The starting design is an antibody Fv directed at a virulence protein from Alistipes; the target sequence shown may be a single domain of that protein.

Target sequence: MPTAMESVFTGSITIDGEQVTVRRTAGGEVWLTQLEIARLFGIFEAAVRANIRAIYRSEALRRGRTLRIVHGVELYSLEMIAALAFRLRSLESEAFRRWLLRPAGPEIRLVAIAGEEPVC

Starting design: VH: QVQLVQSGAEVKKPGASVKVSCKGSGYTFTDALMHWVRQAPGQRLEWIGEIYPKDDDAKYNQKFKGRVTLTVDISASTAYMELSSLRSEDTAVYYCARRLLAPKLYIDIWGQGTLVTVSS VL: DVVMTQSPLSLPVTPGEPASISCRSSQSLLSLFGTNDLNWYLQKPGQSPQLLIYGASNRASGVPDRFSGSGSGTDFTLKISRVEAEDVGVYYCMQYRQLPLTFGQGTKVEIK

Structure prediction before any mutation:
């Protein structure tokens, strides 16, 4: 996988009040850093880190599928972000939980990025 | 080039402990999981446990829980497996193996193996 | 624990002919994302295991295309389209769907 492919956007989450929008490219996935998750849920990064460690120690999730390292930066999958939403206490995490549990199911929107190649 | 180099063969008496080292090179030691697997003569491969070096977080096969300890020394890029209360059935070749995180997830590089012989 | 069962356990082959190895799991290895958490390894005499197939059907880098993997759920197959002398050794399937990771008994492939 060339370096240019590693810099290509593959997914994002925004929470605006109670509106949650999750987007990804075809073949892409949502991966966020601890800091991005902290900003997303309005929680200190230390609290995000502590809860990630607790999730792994309980074996609710395994690192192999939910942790990726790109250029020394730890990135966490949507599954981890969802698990965190049920452990954290904030308006944003509550909004995310409601989005996950909506009757029609969560909607992840596919977007296109010019010149995109899937992450291998 | 990625290598895992293990400590040399050991001969132990029943009831003793053994500590096998595994030095990784050619990659960032904290970017992957380290697994330990053994193979008794004529037997199948048997998983012992895994450790995530960055968090010093280990998971063990229940068969060995209480007798095995996995540790790391990040500064030396070295993982250790210690097996206590040795029995003759613990005679085996012990391997360390690197397991990649997402997206690859597979064990790709194995150490050369360390023969541990337990005899009276 | 997920029990992995291979057959045959011994497979003498004539060079140039095909070989087929079966692996069954006691539980489905199909993930929620549609992938099968099964790898195949070859352990040549006197060597450490080496990865051949990951995700049931994907060849690892540098593995000749005479090796192919197939199957889903609980039944998996490794095929060698034309066995060569360098292919002798013990073949293992391994599941990584859940801990503990578990391996099949091994299939010893040897030249007749």
């Amino acid at each position: 996988m060339p370096t240019a492919m590693e810099s290509v956007f593959t997914g994002s989450i925004t929470i605006d009040g109670e509106q949650v929008t999750v987007r990804r490219t075809a073949g892409g996935e949502v991966w966020l850093t601890q800091l991005e998750i902290a900003r997303l849920f309005g929680i200190f990064e230390a609290a995000v880190r502590a809860n990630i460690r607790a999730i792994y120690r309980s074996e609710a999730l395994r690192r192999g599928r939910t942790l990726r390292i790109v250029h020394g930066v730890e990135l966490y999958s949507l599954e981890m972000i969802a698990a965190l939403a049920f452990r954290l206490r904030s308006l944003e995490s509550e909004a995310f939980r409601r989005w996950l549990l909506r009757p029609a199911g969560p909607e992840i929107r596919l977007v296109a990025i010019a010149g995109e190649e899937p992450v291998c | 080039q990625v290598q895992l180099v293990q400590s040399g063969a050991e001969v132990k008496k029943p009831g003793a402990s053994v500590k096998v080292s595994c030095k990784g090179s050619g990659y960032t030691f904290t970017d992957a999981l380290m697994h330990w697997v053994r193979q008794a003569p004529g037997q199948r491969l048997e998983w012992i446990g895994e450790i995530y070096p960055k968090d010093d977080d280990a998971k063990y096969n229940q068969k060995f829980k209480g007798r095995v300890t996995l540790t790391v020394d990040i500064s030396a890029s070295t993982a250790y497996m210690e097996l206590s209360s040795l029995r003759s059935e613990d005679t085996a070749v012990y391997y360390c193996a690197r397991r990649l995180l997402a997206p690859k997830l597979y064990i790709d590089i194995w150490g050369q193996g360390t023969l541990v012989t337990v005899s009276s | 624990d997920v029990v992995m069962t291979q057959s045959p356990l011994s497979l003498p082959v004539t060079p140039g002919e095909p070989a087929s190895i079966s692996c069954r799991s006691s539980q489905s290895l199909l993930s929620l994302f549609g992938t099968n958490d099964l790898n195949w390894y070859l352990q040549k005499p006197g060597q450490s295991p080496q990865l051949l197939i990951y995700g049931a059907s994907n060849r690892a880098s540098g593995v000749p295309d005479r090796f192919s993997g197939s199957g889903s759920g609980t039944d998996f197959t490794l095929k060698i389209s034309r066995v060569e002398a360098e292919d002798v050794g013990v073949y293992y399937c391994m599941q990584y769907r859940q801990l503990p990771l578990t391996f099949g008994q091994g299939t010893k492939v040897e030249i007749k």

All structures and all changes in binding are predictions, not measurements. Residues marked HC or LC belong to the antibody's heavy or light chain, and the rest belong to the target. Numbering runs sequentially along each chain and follows no antibody scheme.

The Fv sits over an arginine-rich stretch of the target. In CDR-H2, HC D55 and HC D57 form salt bridges with target R63, while HC Y52 lies against R63 and L67 and hydrogen-bonds to E74. CDR-H3 runs along the target from R63 to I69. On the light chain, LC D37 pairs with R65 and CDR-L3 meets R62. HC R99 lies near target R62, and LC R97 near target R65. Each design below is built on and compared with the incumbent, the best design so far.

## Design 1: HC D31I

HC D31I, in CDR-H1, is expected to make little difference to binding. The isoleucine rests against target I69, a strand residue, just as the aspartate does. Nearby, backbone hydrogen bonds are traded: HC A102 loses those to G64 and L67, while HC L101 gains one to I69. A more hydrophobic partner for I69 seems to offer no net advantage, and the starting design remains the incumbent.

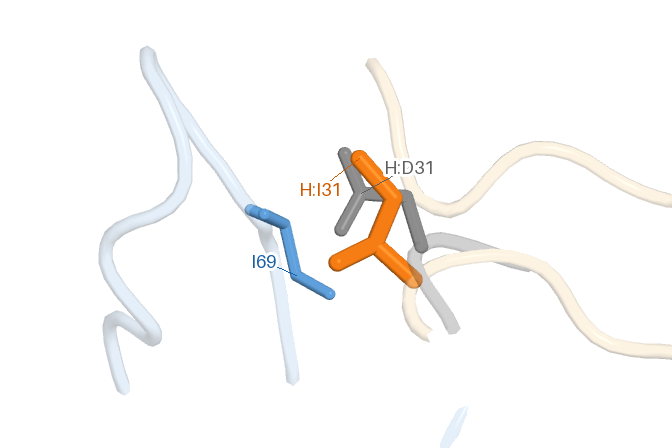
HC D31I beside target I69, with the old side chain in gray, the new one in orange and the target in blue. Throughout, dashed lines are the polar contacts of just the one model drawn; the discussion ignores those that don't recur across predictions.

## Design 2: HC L33Y/L101S/L105P

The combination HC L33Y/L101S/L105P is expected to hurt severely and is dropped. In the incumbent, HC L33 of CDR-H1 grazes G64. In CDR-H3, HC L101 lies against R63, L67 and I69, and HC L105 against G64 and R65. The variant cannot be placed reliably on the target, so its contacts are unknown. Serine may give up useful nonpolar surface, proline may distort the loop and tyrosine may crowd the interface, but these effects cannot be separated.

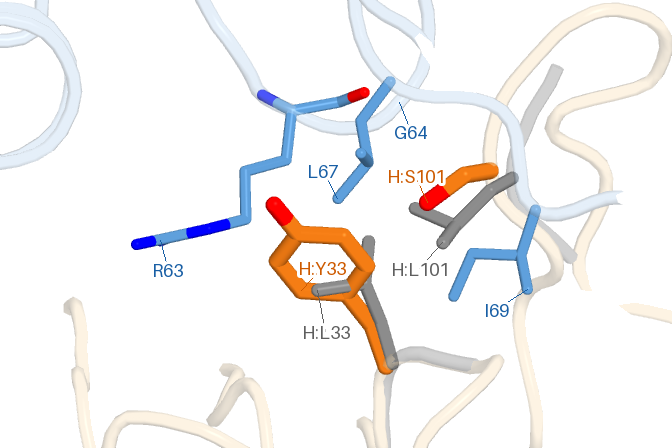
HC L101S and HC L33Y, overlaid on the incumbent's pose, with target R63, G64, L67 and I69.

## Design 3: LC L99R

A large loss of binding is predicted for LC L99R, in CDR-L3. The leucine lies against target R62, and with arginine in its place no dependable binding orientation emerges. A likely reason is that the mutation turns a nonpolar contact into an encounter between positive charges. The leucine stays.

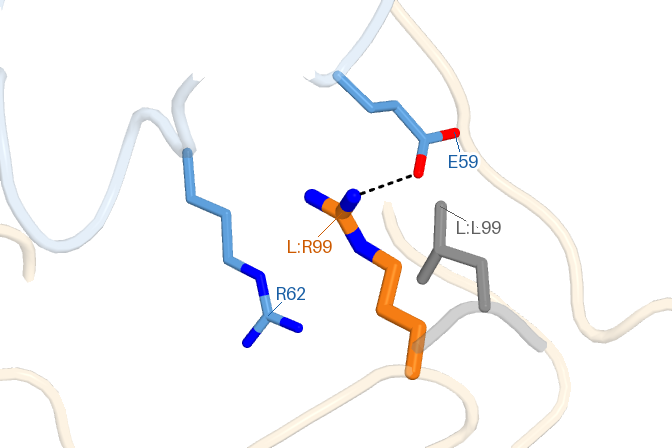
LC L99R with target E59 and R62.

## Design 4: LC S31E

LC S31E, in CDR-L1, is expected to help. Serine only brushes target R65, a helix residue, whereas the longer glutamate lies along it and forms a salt bridge. The added reach and complementary charge probably explain the gain, which comes despite the loss of the salt bridge between HC K54 and E74. This design becomes the incumbent.

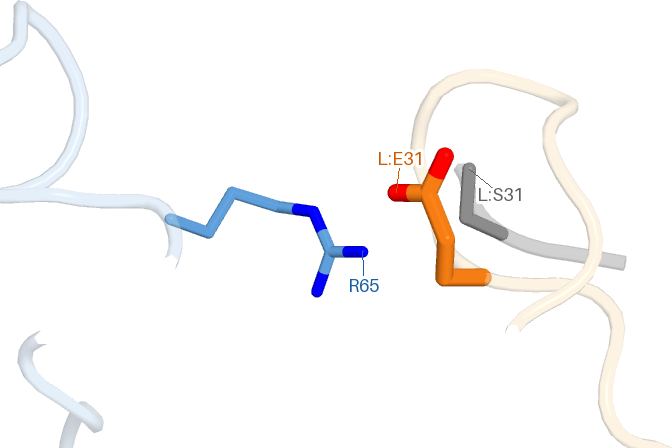
LC S31E with target R65.

## Design 5: LC L32N

Predicted binding is essentially unchanged by LC L32N. Neither leucine nor asparagine at this CDR-L1 position keeps a steady contact with the target, which may be why the switch to a polar side chain matters so little. The mutation is not carried forward.

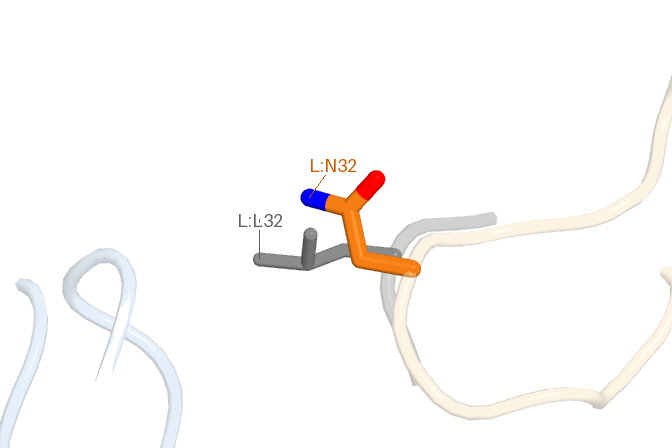
LC L32N, with the incumbent overlaid on the variant's pose and no target residue near enough to be drawn.

## Design 6: LC L99M

LC L99M is expected neither to help nor to hurt. Methionine preserves the leucine's contact with R62 and also reaches E59, to no evident benefit. Taken with LC L99R, this suggests that the position accepts different nonpolar side chains but is poorly suited to a positive one. The incumbent keeps its leucine.

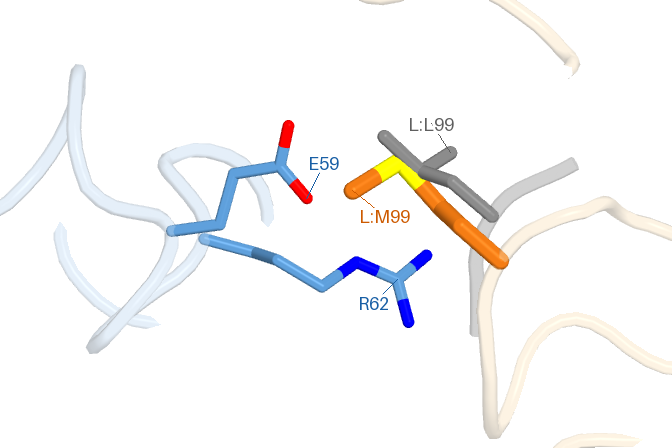
LC L99M with target E59 and R62.

## Design 7: HC D31M/D55Q/P103Y

Together, HC D31M/D55Q/P103Y are expected to hurt greatly, and none is kept. In the incumbent, HC D31 touches I69 and HC P103 touches R68. HC D55 forms salt bridges with R49, R53 and R63, although it also lies near the acidic E74. The variant's placement is too uncertain for contacts to be assigned. Removing a negative charge from among these arginines is a plausible cause, but replacing the CDR-H3 proline or adding the methionine could also contribute.

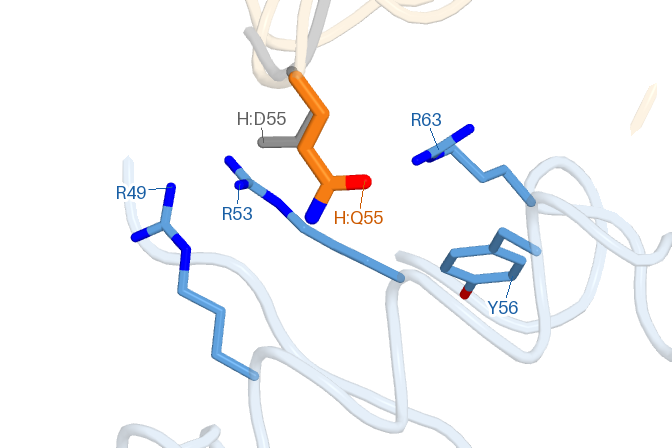
HC D55Q, overlaid on the incumbent's pose, with target R49, R53, Y56 and R63.

## Design 8: HC Y52M/D55W/P103D

HC Y52M/D55W/P103D is predicted to bind far less well than the incumbent, which stands. HC M52 still meets R63 and L67 but lacks the tyrosine's contact with I69 and its hydrogen bond to E74. HC W55 exchanges the aspartate's salt bridges for packing against R53, Y56 and E74, with a hydrogen bond to the last. HC D103 loses the proline's contact with R68 and finds no lasting replacement.

The whole Fv shifts, and salt bridges appear from HC E50 to R63 and from HC K54 to E74. The new interactions apparently do not make up for the old, although no single mutation can be blamed.

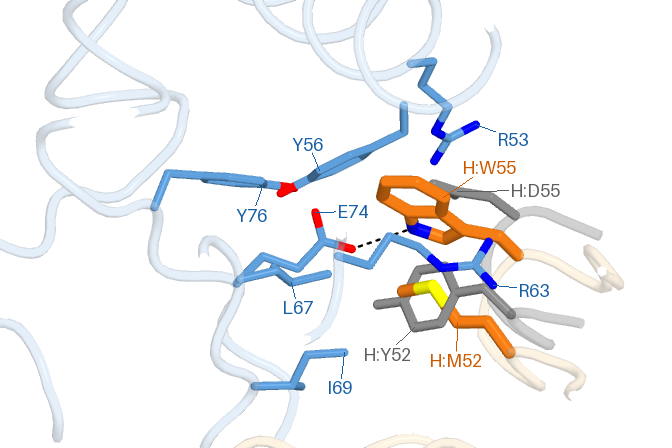
HC D55W and HC Y52M with target R53, Y56, R63, L67, I69, E74 and Y76.

## Design 9: HC K59V with LC Q98E/L101R

Combining HC K59V with LC Q98E/L101R is expected to hurt, so the incumbent is retained. HC K59 hydrogen-bonds to the backbone of Y56 and R57 and rests against E59; the short, nonpolar valine loses those bonds and only skims E59. LC E98 has as little contact with R62 as the glutamine it replaces, while LC R101 brings a positive charge close to R62. The lost hydrogen bonds, the added repulsion or both may account for the decline.

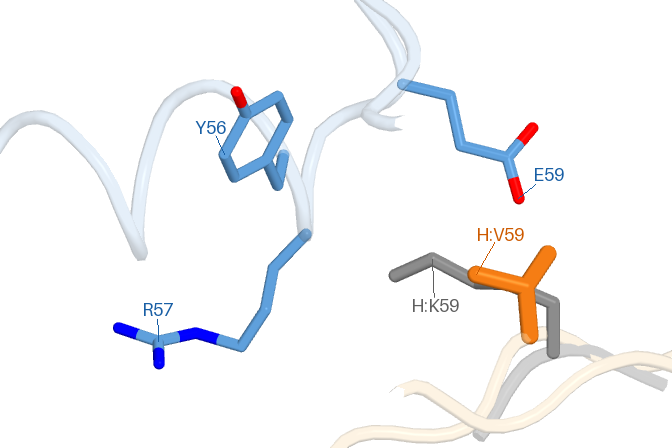
HC K59V with target Y56, R57 and E59.

## Design 10: HC D31M/K54D/K59A

With HC D31M/K54D/K59A, predicted binding falls sharply, and the mutations are discarded. In the incumbent, HC D31 contacts I69, and both CDR-H2 lysines donate hydrogen bonds to the target backbone: HC K54 to G72, and HC K59 to Y56 and R57. The variant has no trustworthy pose. Neither aspartate nor alanine can replace a lysine as a donor, and HC D54 might also be repelled by E74, which the lysine touches. The share due to each mutation is unresolved.

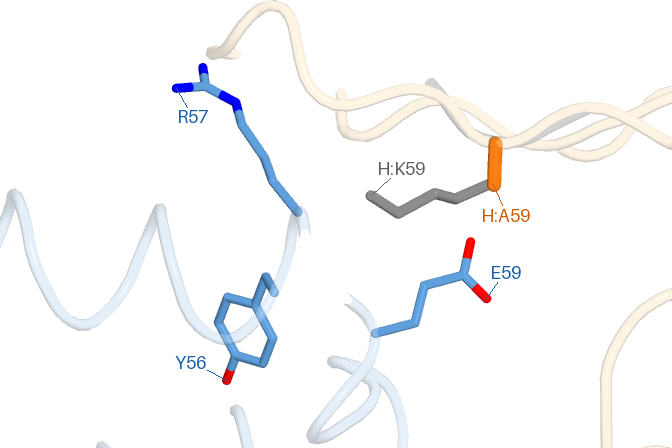
HC K59A, overlaid on the incumbent's pose, with target Y56, R57 and E59.

## Design 11: LC Y96D

In CDR-L3, LC Y96D is expected to help. The backbone hydrogen bond to R62 persists, and the aspartate adds a salt bridge to this loop arginine, which is the likeliest source of the gain. The heavy chain also adjusts: among other changes, HC L33 comes against R63, while HC A102 loses contact with W31 and its backbone bond to G64. The new incumbent carries LC S31E/Y96D.

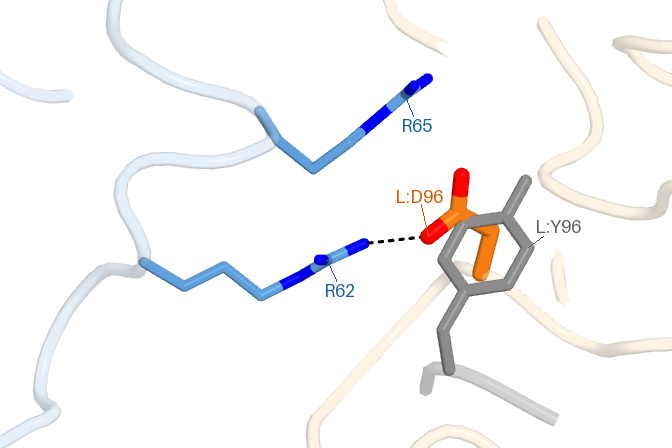
LC Y96D with target R62 and R65.

## Design 12: HC R99E/L105G with LC D37Q

HC R99E/L105G with LC D37Q improves predicted binding, and all three mutations enter the incumbent. HC R99, in CDR-H3, sits close to the like-charged R62 and R65; glutamate instead forms salt bridges with both and keeps the contact with G64. HC G105 gives up the leucine's packing against W31 and R65 but retains the backbone hydrogen bond to R65. LC Q37 lies against R65 without the aspartate's salt bridge.

The surrounding network reorganizes. HC E50 gains a salt bridge to R62, HC Y106 a hydrogen bond to R65 and HC A102 a backbone hydrogen bond to R68, while the bridges from LC E31 to R65 and from LC D96 to R62 disappear. Turning repulsion into attraction at HC 99 is a reasonable explanation, but no design tests that mutation alone.

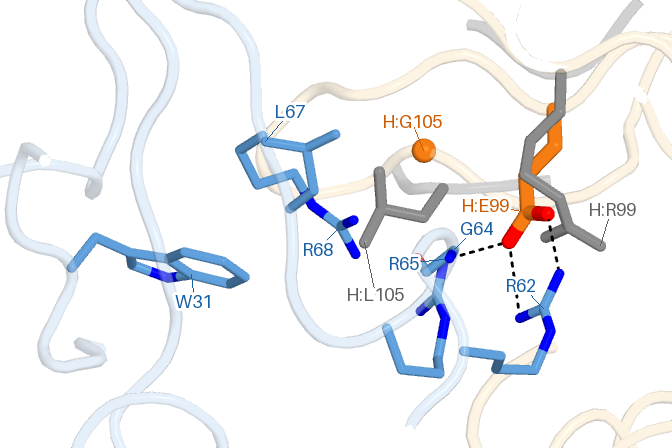
HC R99E and HC L105G with target W31, R62, G64, R65, L67 and R68.

## Design 13: HC E50M

On its own, HC E50M in CDR-H2 is expected to hurt badly. The glutamate pairs with R62, whereas methionine makes no sustained contact with the target. HC Y52 also loses its hold on I69 and E74, and HC K59 its bond to the Y56 backbone, although HC K54 regains a salt bridge with E74. The acid therefore appears important for binding R62 and perhaps for seating the neighboring loop. It is retained.

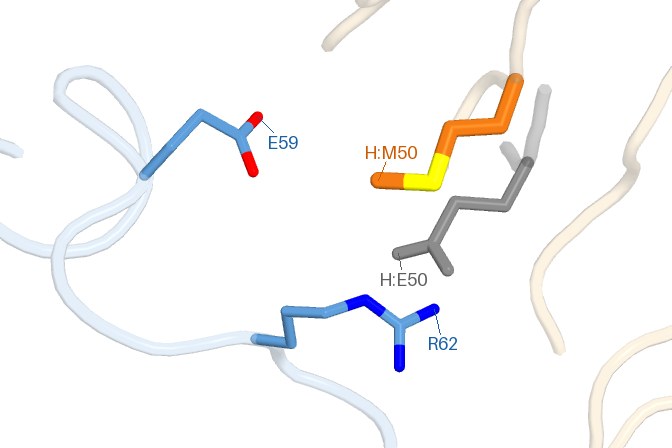
HC E50M with target E59 and R62.

## Design 14: HC P103E

No appreciable change in binding is expected from HC P103E. In the current incumbent this CDR-H3 proline only grazes V8 and R68, and glutamate makes similarly faint contact with G27 and R68. No salt bridge forms, suggesting that an acid gains little simply by being in an arginine's neighborhood. The proline is kept.

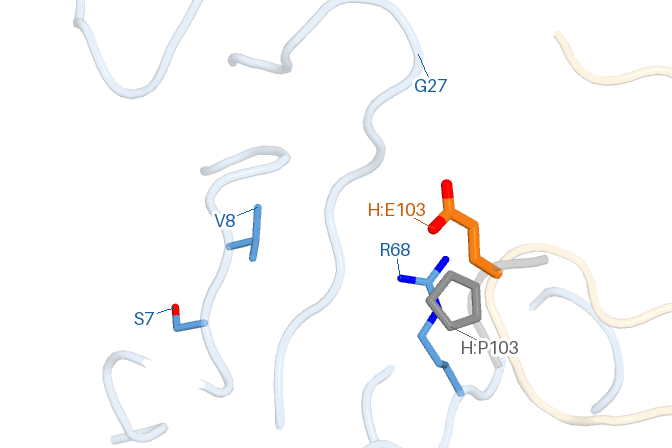
HC P103E with target S7, V8, G27 and R68.

## Design 15: HC D57A/E99H with LC Q37Y

HC D57A/E99H with LC Q37Y is expected to hurt a great deal and is not adopted. HC A57 scarcely reaches R63, where the aspartate provides both packing and a salt bridge. HC H99 still touches G64 but lacks the bridges to R62 and R65. LC Y37 rests against R65, as the glutamine does. The loss of charge pairing across these arginines probably drives the decline, though the mutations cannot be weighed individually.

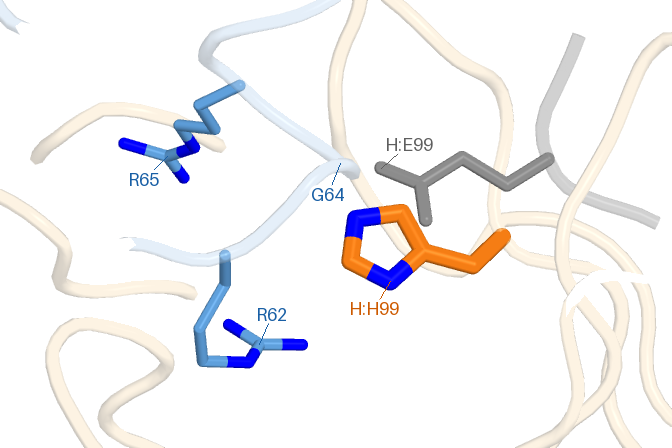
HC E99H with target R62, G64 and R65.

## Design 16: LC L32F

LC L32F leaves predicted binding about where it is. Leucine lightly touches E79 and A82, while phenylalanine settles against target L100 and P106. The contacts do not explain why this extra packing brings no gain. As with LC L32N, the incumbent is unchanged.

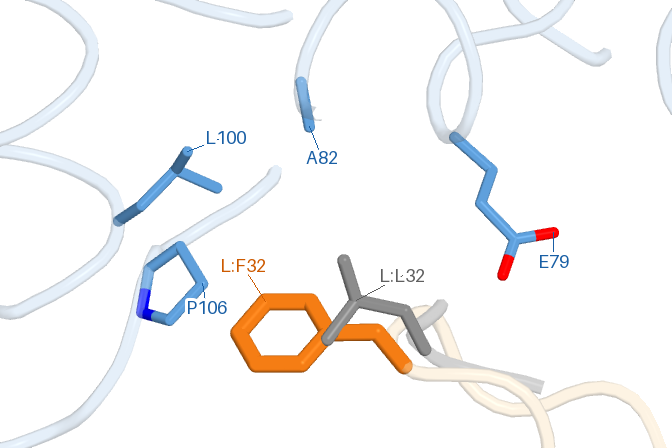
LC L32F with target E79, A82, L100 and P106.

## The final design and what the predictions favor

Design 12 is the best overall. It carries HC R99E/L105G and LC S31E/D37Q/Y96D, has a confidently modelled interface, and is predicted to bind far better than the starting design.

Final design: VH: QVQLVQSGAEVKKPGASVKVSCKGSGYTFTDALMHWVRQAPGQRLEWIGEIYPKDDDAKYNQKFKGRVTLTVDISASTAYMELSSLRSEDTAVYYCARELLAPKGYIDIWGQGTLVTVSS VL: DVVMTQSPLSLPVTPGEPASISCRSSQSLLELFGTNQLNWYLQKPGQSPQLLIYGASNRASGVPDRFSGSGSGTDFTLKISRVEAEDVGVYYCMQDRQLPLTFGQGTKVEIK

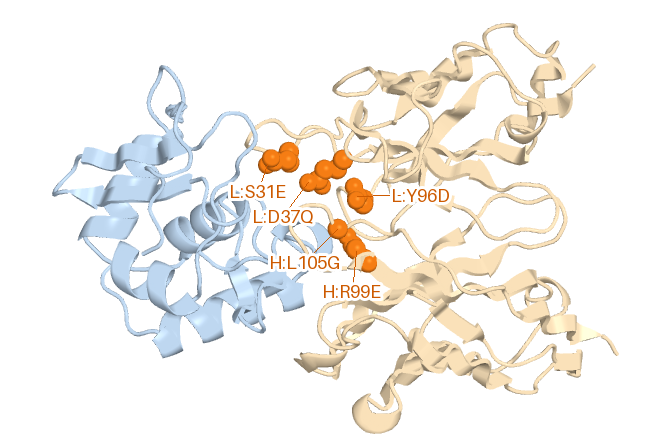
The final complex, with the target in pale blue, the binder in pale orange and side chains that differ from the start as orange spheres.

Above all, the predictions favor acidic side chains placed to pair with target R62, R63 and R65. In the final model, HC E50 and HC E99 engage R62, HC D55 and HC D57 engage R63, and HC E99 and LC D96 engage R65. Single mutations support the acids at HC 50, LC 96 and LC 31, although LC E31 ends up without its salt bridge and near the acidic E79. Evidence for the other acids comes only from combined mutations.

Around this charged center, the favored design keeps aromatic or nonpolar side chains: HC Y52 and HC L101 against L67 and I69, and LC L99 against R62, where methionine also serves. LC F33, which is never varied, covers L78, E79, A82, L100 and I108. The lysines HC K54 and HC K59 supply hydrogen bonds to the target backbone. The single substitutions tried at HC 31, HC 103 and LC 32 are tolerated but bring no predicted benefit.

The predictions disfavor adding positive charge beside R62 and removing the acid at HC 50. Combinations that strip CDR-H2 of its aspartates or lysines also fare poorly. An acid can be given up when another takes over its partner, as LC D37Q alongside HC R99E suggests, but extra hydrophobic bulk shows no sign of replacing well-placed charge pairs.